Client: The target is a BrnT family toxin from Alphaproteobacteria.

Target sequence: MEFEWDEAKDRANRAKHGIGFEEAARVFLAAHVTVAARPGPDGEARWKVLGPLKRGMIAAVIHTDRQGRIRIISARPAKRRERRIYYGTDSPGQT

Starting nanobody: EVQLLESGGGEVQPGGSLRLSCAASGFTITDYFMSWYRQAPGKQREWVSVILFSGSTAYAESVKGRFTISRDNAKNTLYLQMSSLRAEDTAVYYCVRIRISIDGRSLGGATYWGQGTLVTVKP

Folding the sequences together gives this model.
């Protein structure tokens, strides 16, 4: 398992959501749920990982896979529907 | 020239304790996510614990409260303190340096695995 990200995107994400990509990466290491996300600008597949962070918050982490590397794009607190998916009360992949 | 030299494995009774060590060379451990993984006989490798750049830690649910990851930056050494050991903790334990790339620059190349140290908890 390998991670990558843009430093500028990490700083912007910290300013906007209060979550750094260093911390967001830990979501991938523990038990988590993965669902499809909207593709990137070039049609590149994107994924949303739902899992716990500090203080019981569930985070939503958007990433792509690049040759076995996890490219972190954004991280934010999960929305209500996303928390329901994580806890098993909604089907993965639903809007 | 990267090396991860694990030690501290052995046989222990249920409820016992062990401390695993991982001496790192060829890189600075505080520049990476440093992690422990384990592999029980006939099972896939599973994540156990990680320590981040900041020193923040995380644990698999199965070991939370019993295992403590730490590092000694002066010795460039990673540790796993294991206590309240159970038969299901029997595995080969691996020290792992996780590759991180920022702005297209890798911090020291690929993910690197140690050779492993065997922990056996007697039935």
């Amino acid at each position: 398992m390998e991670f990558e990200w843009d430093e500028a995107k990490d700083r912007a994400n910290r300013a906007k959501h209060g979550i750094g990509f260093e911390e967001a990466a830990r979501v991938f290491l523990a038990a988590h749920v993965t669902v499809a996300a909207r593709p990137g600008p070039d049609g590149e597949a994107r994924w949303k990982v739902l899992g716990p962070l500090k203080r019981g918050m569930i985070a939503a982490v958007i990433h792509t896979d690049r040759q076995g590397r996890i490219r972190i794009i954004s991280a934010r607190p999960a929305k209500r529907r996303e928390r329901r998916i994580y806890y098993g009360t909604d089907s993965p992949g639903q809007t | 020239e990267v090396q991860l030299l694990e030690s501290g494995g052995g046989e222990v009774q249920p409820g016992g304790s062990l401390r695993l060590s991982c001496a790192a060379s060829g890189f600075t451990i505080t520049d990476y996510f440093m992690s422990w993984y384990r592999q029980a006989p006939g099972k896939q490798r599973e994540w156990v614990s990680v320590i981040l750049f900041s020193g923040s830690t995380a644990y698999a649910e199965s070991v939370k409260g019993r295992f403590t990851i730490s590092r000694d930056n002066a010795k460039n050494t990673l540790y796993l303190q294991m206590s309240s050991l159970r038969a299901e903790d029997t595995a080969v334990y691996y020290c792992v340096r996780i590759r991180i790339s920022i702005d297209g620059r890798s911090l020291g190349g690929a993910t690197y695995w140690g050779q492993g140290t065997l922990v056996t908890v007697k039935p």

Consultant: Every structure here is predicted, and every verdict on binding is computed from those structures rather than measured.

Client: Numbering sequentially along each chain, the first mutant is I98->Y in the binder's CDR3, where the isoleucine rests against target F3. What happens?

Consultant: Predicted binding is reduced, so the starting design remains the parent. The mutant has no reliable pose, leaving me only to suspect that tyrosine is too bulky here.

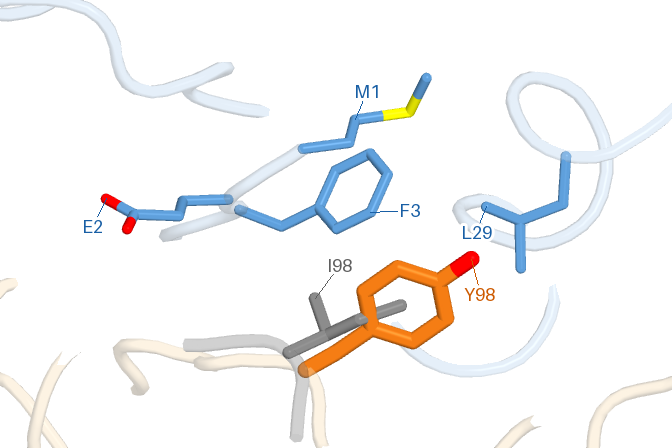
I98->Y near target M1, E2, F3 and L29, with the old side chain gray, the new one orange and target residues blue. Dashes in these pictures mark polar contacts in a single prediction; the description keeps to bonds found in a majority of the models.

Client: In CDR2, A58 only grazes target R26. What about A58->D?

Consultant: It is predicted to improve binding, and this mutant becomes the parent. The aspartate lies against target R26 and K54 and forms a salt bridge with R26. Pairing an acid with this basic patch probably explains the gain, despite a lost backbone hydrogen bond from binder T111 to target E2.

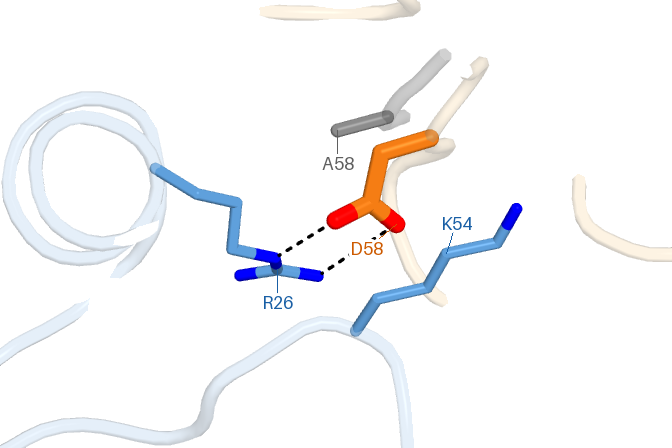
A58->D beside target R26 and K54.

Client: Suppose that aspartate, with its bridge to target R26, is replaced through D58->T?

Consultant: The mutant ranks far lower, and D58 stays. No trustworthy pose emerges, but a neutral threonine cannot form the salt bridge, which may be part of the cause.

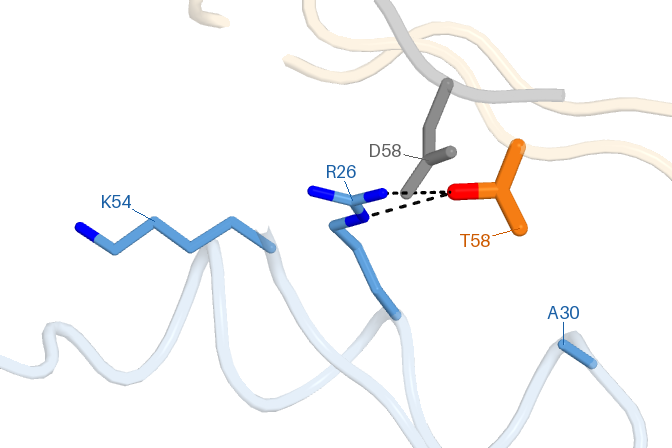
D58->T with target R26, A30 and K54.

Client: I100 in CDR3 sits against target F3 and W5. How does I100->N fare?

Consultant: It is predicted to destabilize the complex greatly and is dropped. Its placement is uncertain, though a polar amide is plausibly a poor partner for two aromatic rings.

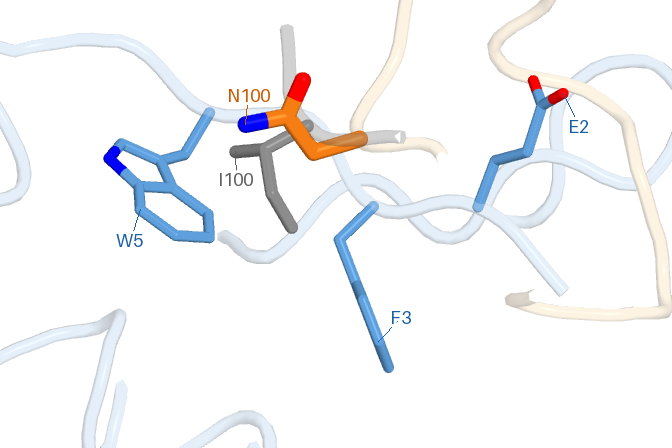
I100->N laid onto the parent's pose, with target E2, F3 and W5.

Client: D103, also in CDR3, pairs backbones with target W5, touches E7 and hydrogen-bonds to its backbone, all close to the like charges of target D6 and E7. What does D103->Y do?

Consultant: It ranks lower, so the parent keeps D103. There is no dependable pose to interpret. Any relief from removing the charge may be outweighed by having to accommodate a large ring.

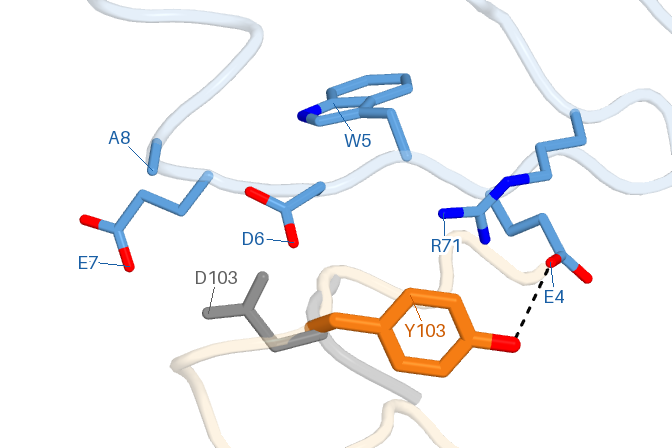
D103->Y among target E4, W5, D6, E7, A8 and R71.

Client: Back at the isoleucine facing target F3 and W5, what about I100->L?

Consultant: Predicted binding is sharply reduced, and the parent stands. This mutant cannot be placed with confidence either. Leucine matches isoleucine in size and is also hydrophobic, so shape seems to matter. Isoleucine branches at the beta carbon, which tends to favor an extended backbone.

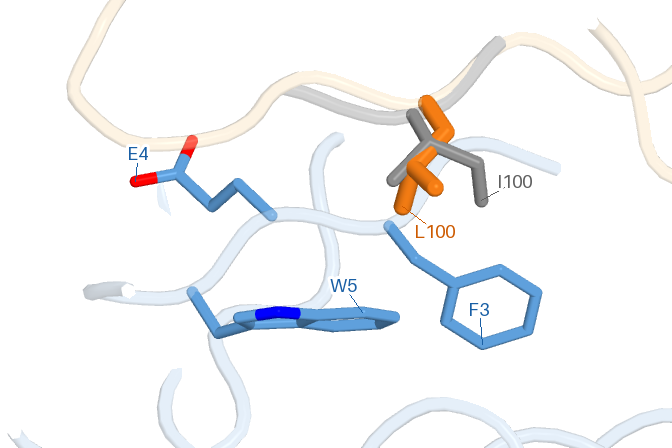
I100->L next to target F3, E4 and W5.

Client: Its CDR3 neighbor S101 makes backbone hydrogen bonds with target F3 and W5 and leans on E4. How does S101->T compare?

Consultant: Predicted binding is essentially unchanged, and the mutation is not carried forward. Threonine makes the same contacts, so its extra methyl group apparently adds little.

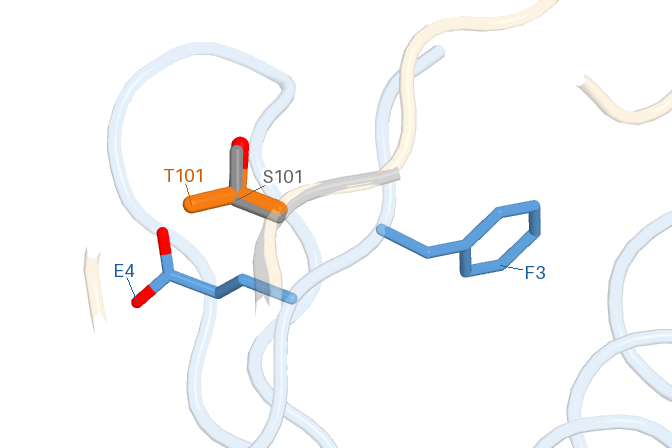
S101->T with target F3 and E4.

Client: And S101->I, at the same spot along that target strand?

Consultant: The modelled interface improves, making this the new parent. Isoleucine preserves the backbone pairing and the E4 contact while also reaching target R69, and binder T111 regains its backbone bond to target E2. Since threonine is beta-branched too, the longer nonpolar reach is a likelier explanation than branching alone.

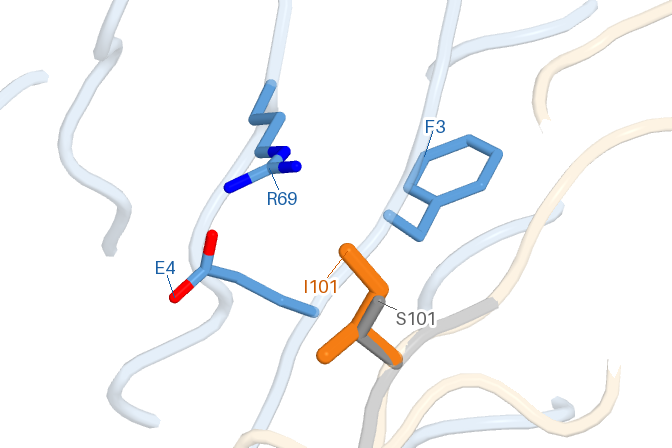
S101->I with target F3, E4 and R69.

Client: L52 in CDR2 lies against E22 on a target helix. What comes of L52->H?

Consultant: It is predicted to impair binding severely, so L52 is retained. Histidine still touches E22 and even adds a hydrogen bond to it. The contacts don't explain the loss.

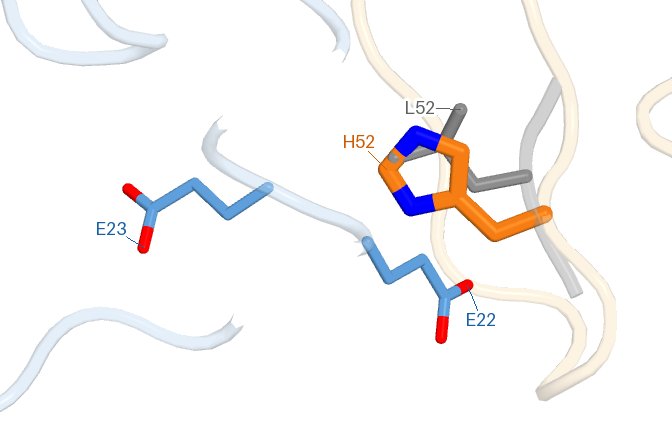
L52->H near target E22 and E23.

Client: How about I100->V, again at the CDR3 contact with target F3 and W5?

Consultant: This mutant ranks far higher and takes over as parent. Valine touches both aromatic residues, and binder T111 now settles against target E2. Valine keeps the beta branch that leucine and asparagine lack, and is one carbon smaller than isoleucine. I infer a snug site that suits a compact, nonpolar, beta-branched residue.

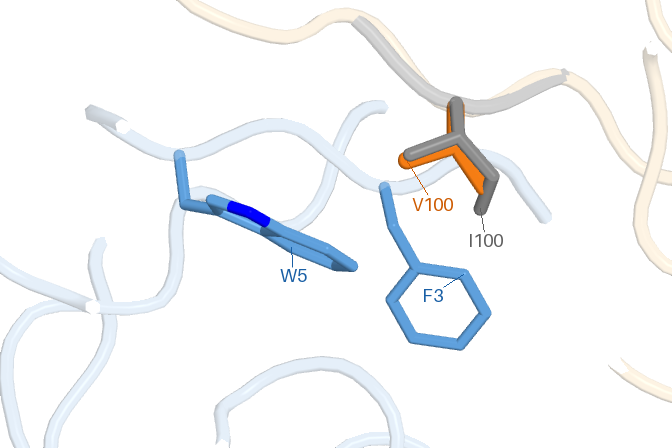
I100->V against target F3 and W5.

Client: Further along CDR3, I102 contacts target W5 and E7. What is the result of I102->S?

Consultant: The modelled interface deteriorates badly, and I102 stays. Serine touches both residues and hydrogen-bonds to E7, while binder S54 loses a hydrogen bond to target E22. The new polar bond probably cannot replace isoleucine's hydrophobic coverage of the tryptophan.

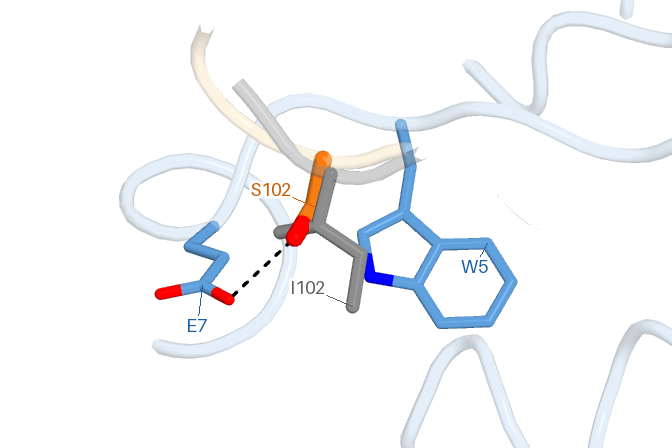
I102->S beside target W5 and E7.

Client: The next mutant combines L107->P and A110->G in CDR3. L107 has no consistent contact with the target, and A110 just brushes target E2. How does it do?

Consultant: The pair is predicted to stabilize the complex, and both mutations pass into the parent. P107 likewise makes no lasting contact, and G110 still only skims E2, so the contacts offer no explanation. Proline restricts the backbone and glycine frees it, which might help the loop take its bound shape, but neither can be credited separately.

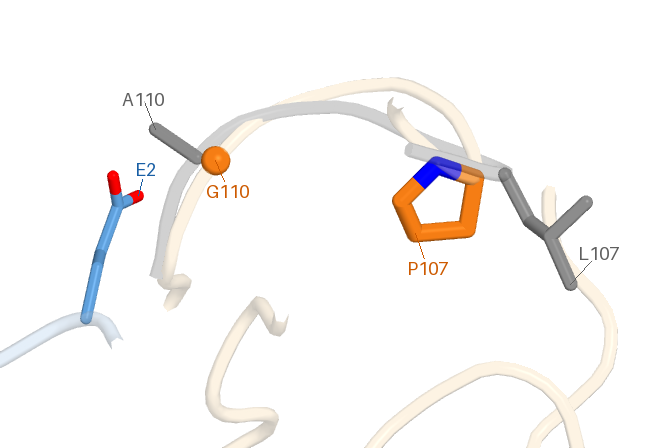
L107->P and A110->G, with target E2.

Client: What about S56->P in CDR2 together with I98->L in CDR3? S56 lightly touches target K54, and I98 rests on target F3.

Consultant: Predicted binding falls steeply, and neither is kept. P56 has no stable target contact, and L98 leaves F3, merely grazing target M1. Binder W47 loses its contact with target R26, and binder T57 and D58 lose theirs with K54. New contacts join binder L52 to target R26 and binder D103 to target D6, and binder R105 forms a salt bridge with target E7. This suggests an unfavorable shift across the interface, which either mutation or both could cause.

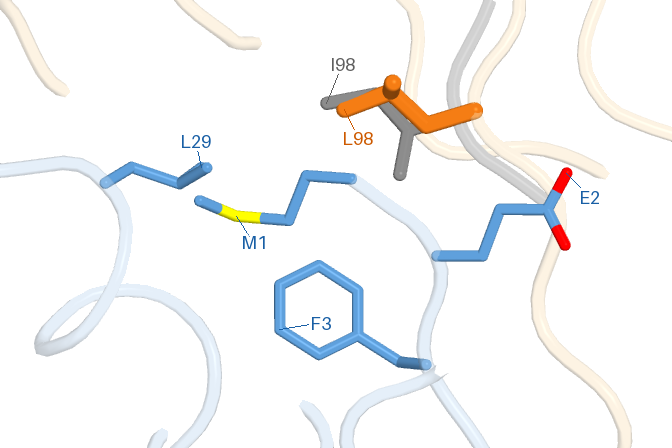
I98->L with target M1, E2, F3 and L29.

Client: Returning to binder D103, paired with target W5 and near the acidic D6 and E7, what does D103->G do?

Consultant: It ranks about level with the parent, which keeps its aspartate. Glycine retains only the backbone bond to W5. Losing the E7 contacts may roughly cancel the benefit of removing charge repulsion, or the side chain may simply contribute little.

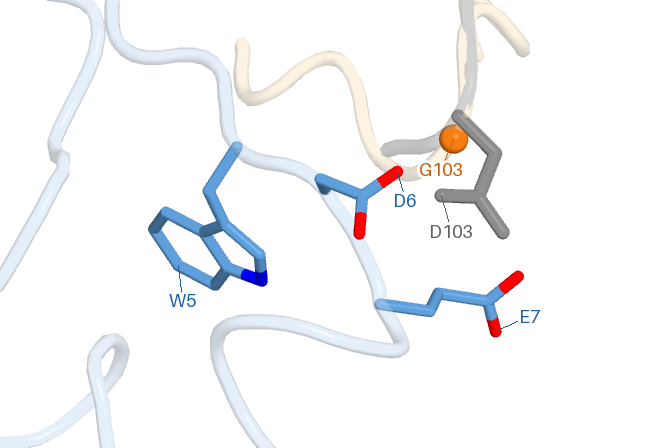
D103->G alongside target W5, D6 and E7.

Client: And I102->Y, where the binder's isoleucine meets target W5 and E7?

Consultant: That is predicted to impair binding heavily, leaving the parent as it is. Tyrosine keeps the W5 contact but loses E7. Taken with serine, this points to a preference for a medium-sized aliphatic side chain.

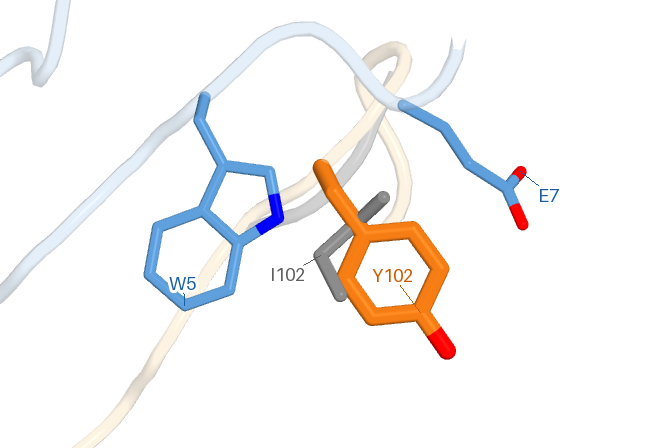
I102->Y beside target W5 and E7.

Client: How does S56->M with D103->E turn out? The CDR2 serine is just within reach of target K54, and the CDR3 aspartate engages target W5 and E7.

Consultant: The mutant ranks much lower, and both mutations are set aside. M56 lies against target E23. E103 keeps the W5 backbone bond and now touches target D6, but gives up its packing and hydrogen bond with E7 while staying near both acids. Keeping the repulsion without those contacts could be costly, although the methionine's effect cannot be separated out.

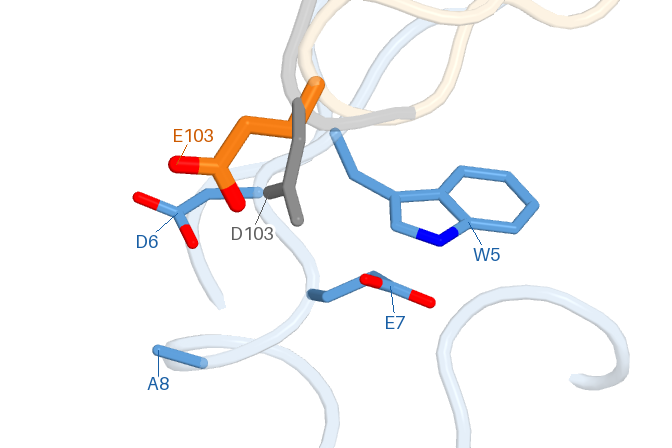
D103->E with target W5, D6, E7 and A8.

Client: Which design ranks highest overall?

Consultant: The one carrying A58->D, I100->V, S101->I, L107->P and A110->G. Its predicted binding is far better than that of the start, and its interface is modelled with confidence.

Its sequence: EVQLLESGGGEVQPGGSLRLSCAASGFTITDYFMSWYRQAPGKQREWVSVILFSGSTDYAESVKGRFTISRDNAKNTLYLQMSSLRAEDTAVYYCVRIRVIIDGRSPGGGTYWGQGTLVTVKP

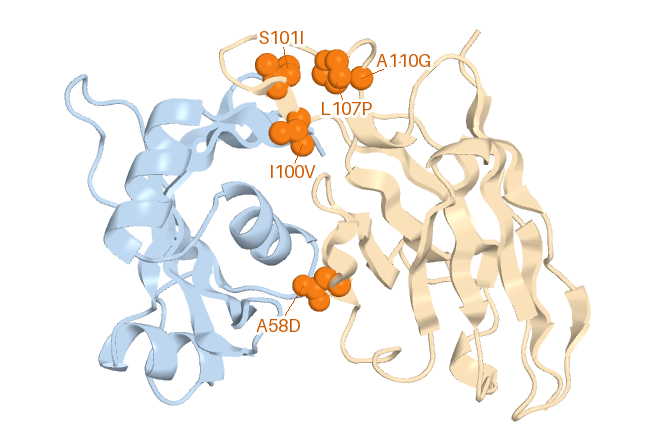
The whole final complex, with the target pale blue, the binder pale orange and side chains that differ from the start as orange spheres.

Client: So what does this target want from a binder?

Consultant: The predictions favor a CDR3 that runs along the target's N-terminal strand, with binder R99, I101 and D103 pairing backbone to backbone with target F3 and W5. R99 adds a salt bridge to target E2, which binder T111 also contacts. The preferred packing residues are nonpolar and beta-branched: isoleucine at 98 against F3, valine at 100 against F3 and W5, isoleucine at 101 reaching E4 and R69, and isoleucine at 102 against W5 and E7.

On the target's helical surface from E22 to L29, binder F33, W47, V50, L52 and F53 supply the packing, and the predictions favor aspartate at 58 opposite target R26 and K54. They also favor P107 with G110 in the binder's loop, as a pair.

They disfavor asparagine or even leucine at 100, tyrosine at 98, 102 or 103, and threonine in place of D58, while glycine at 103 is tolerated. They also argue against trading nonpolar packing for a hydrogen bond, since histidine at 52 and serine at 102 each gain one and still rank far lower.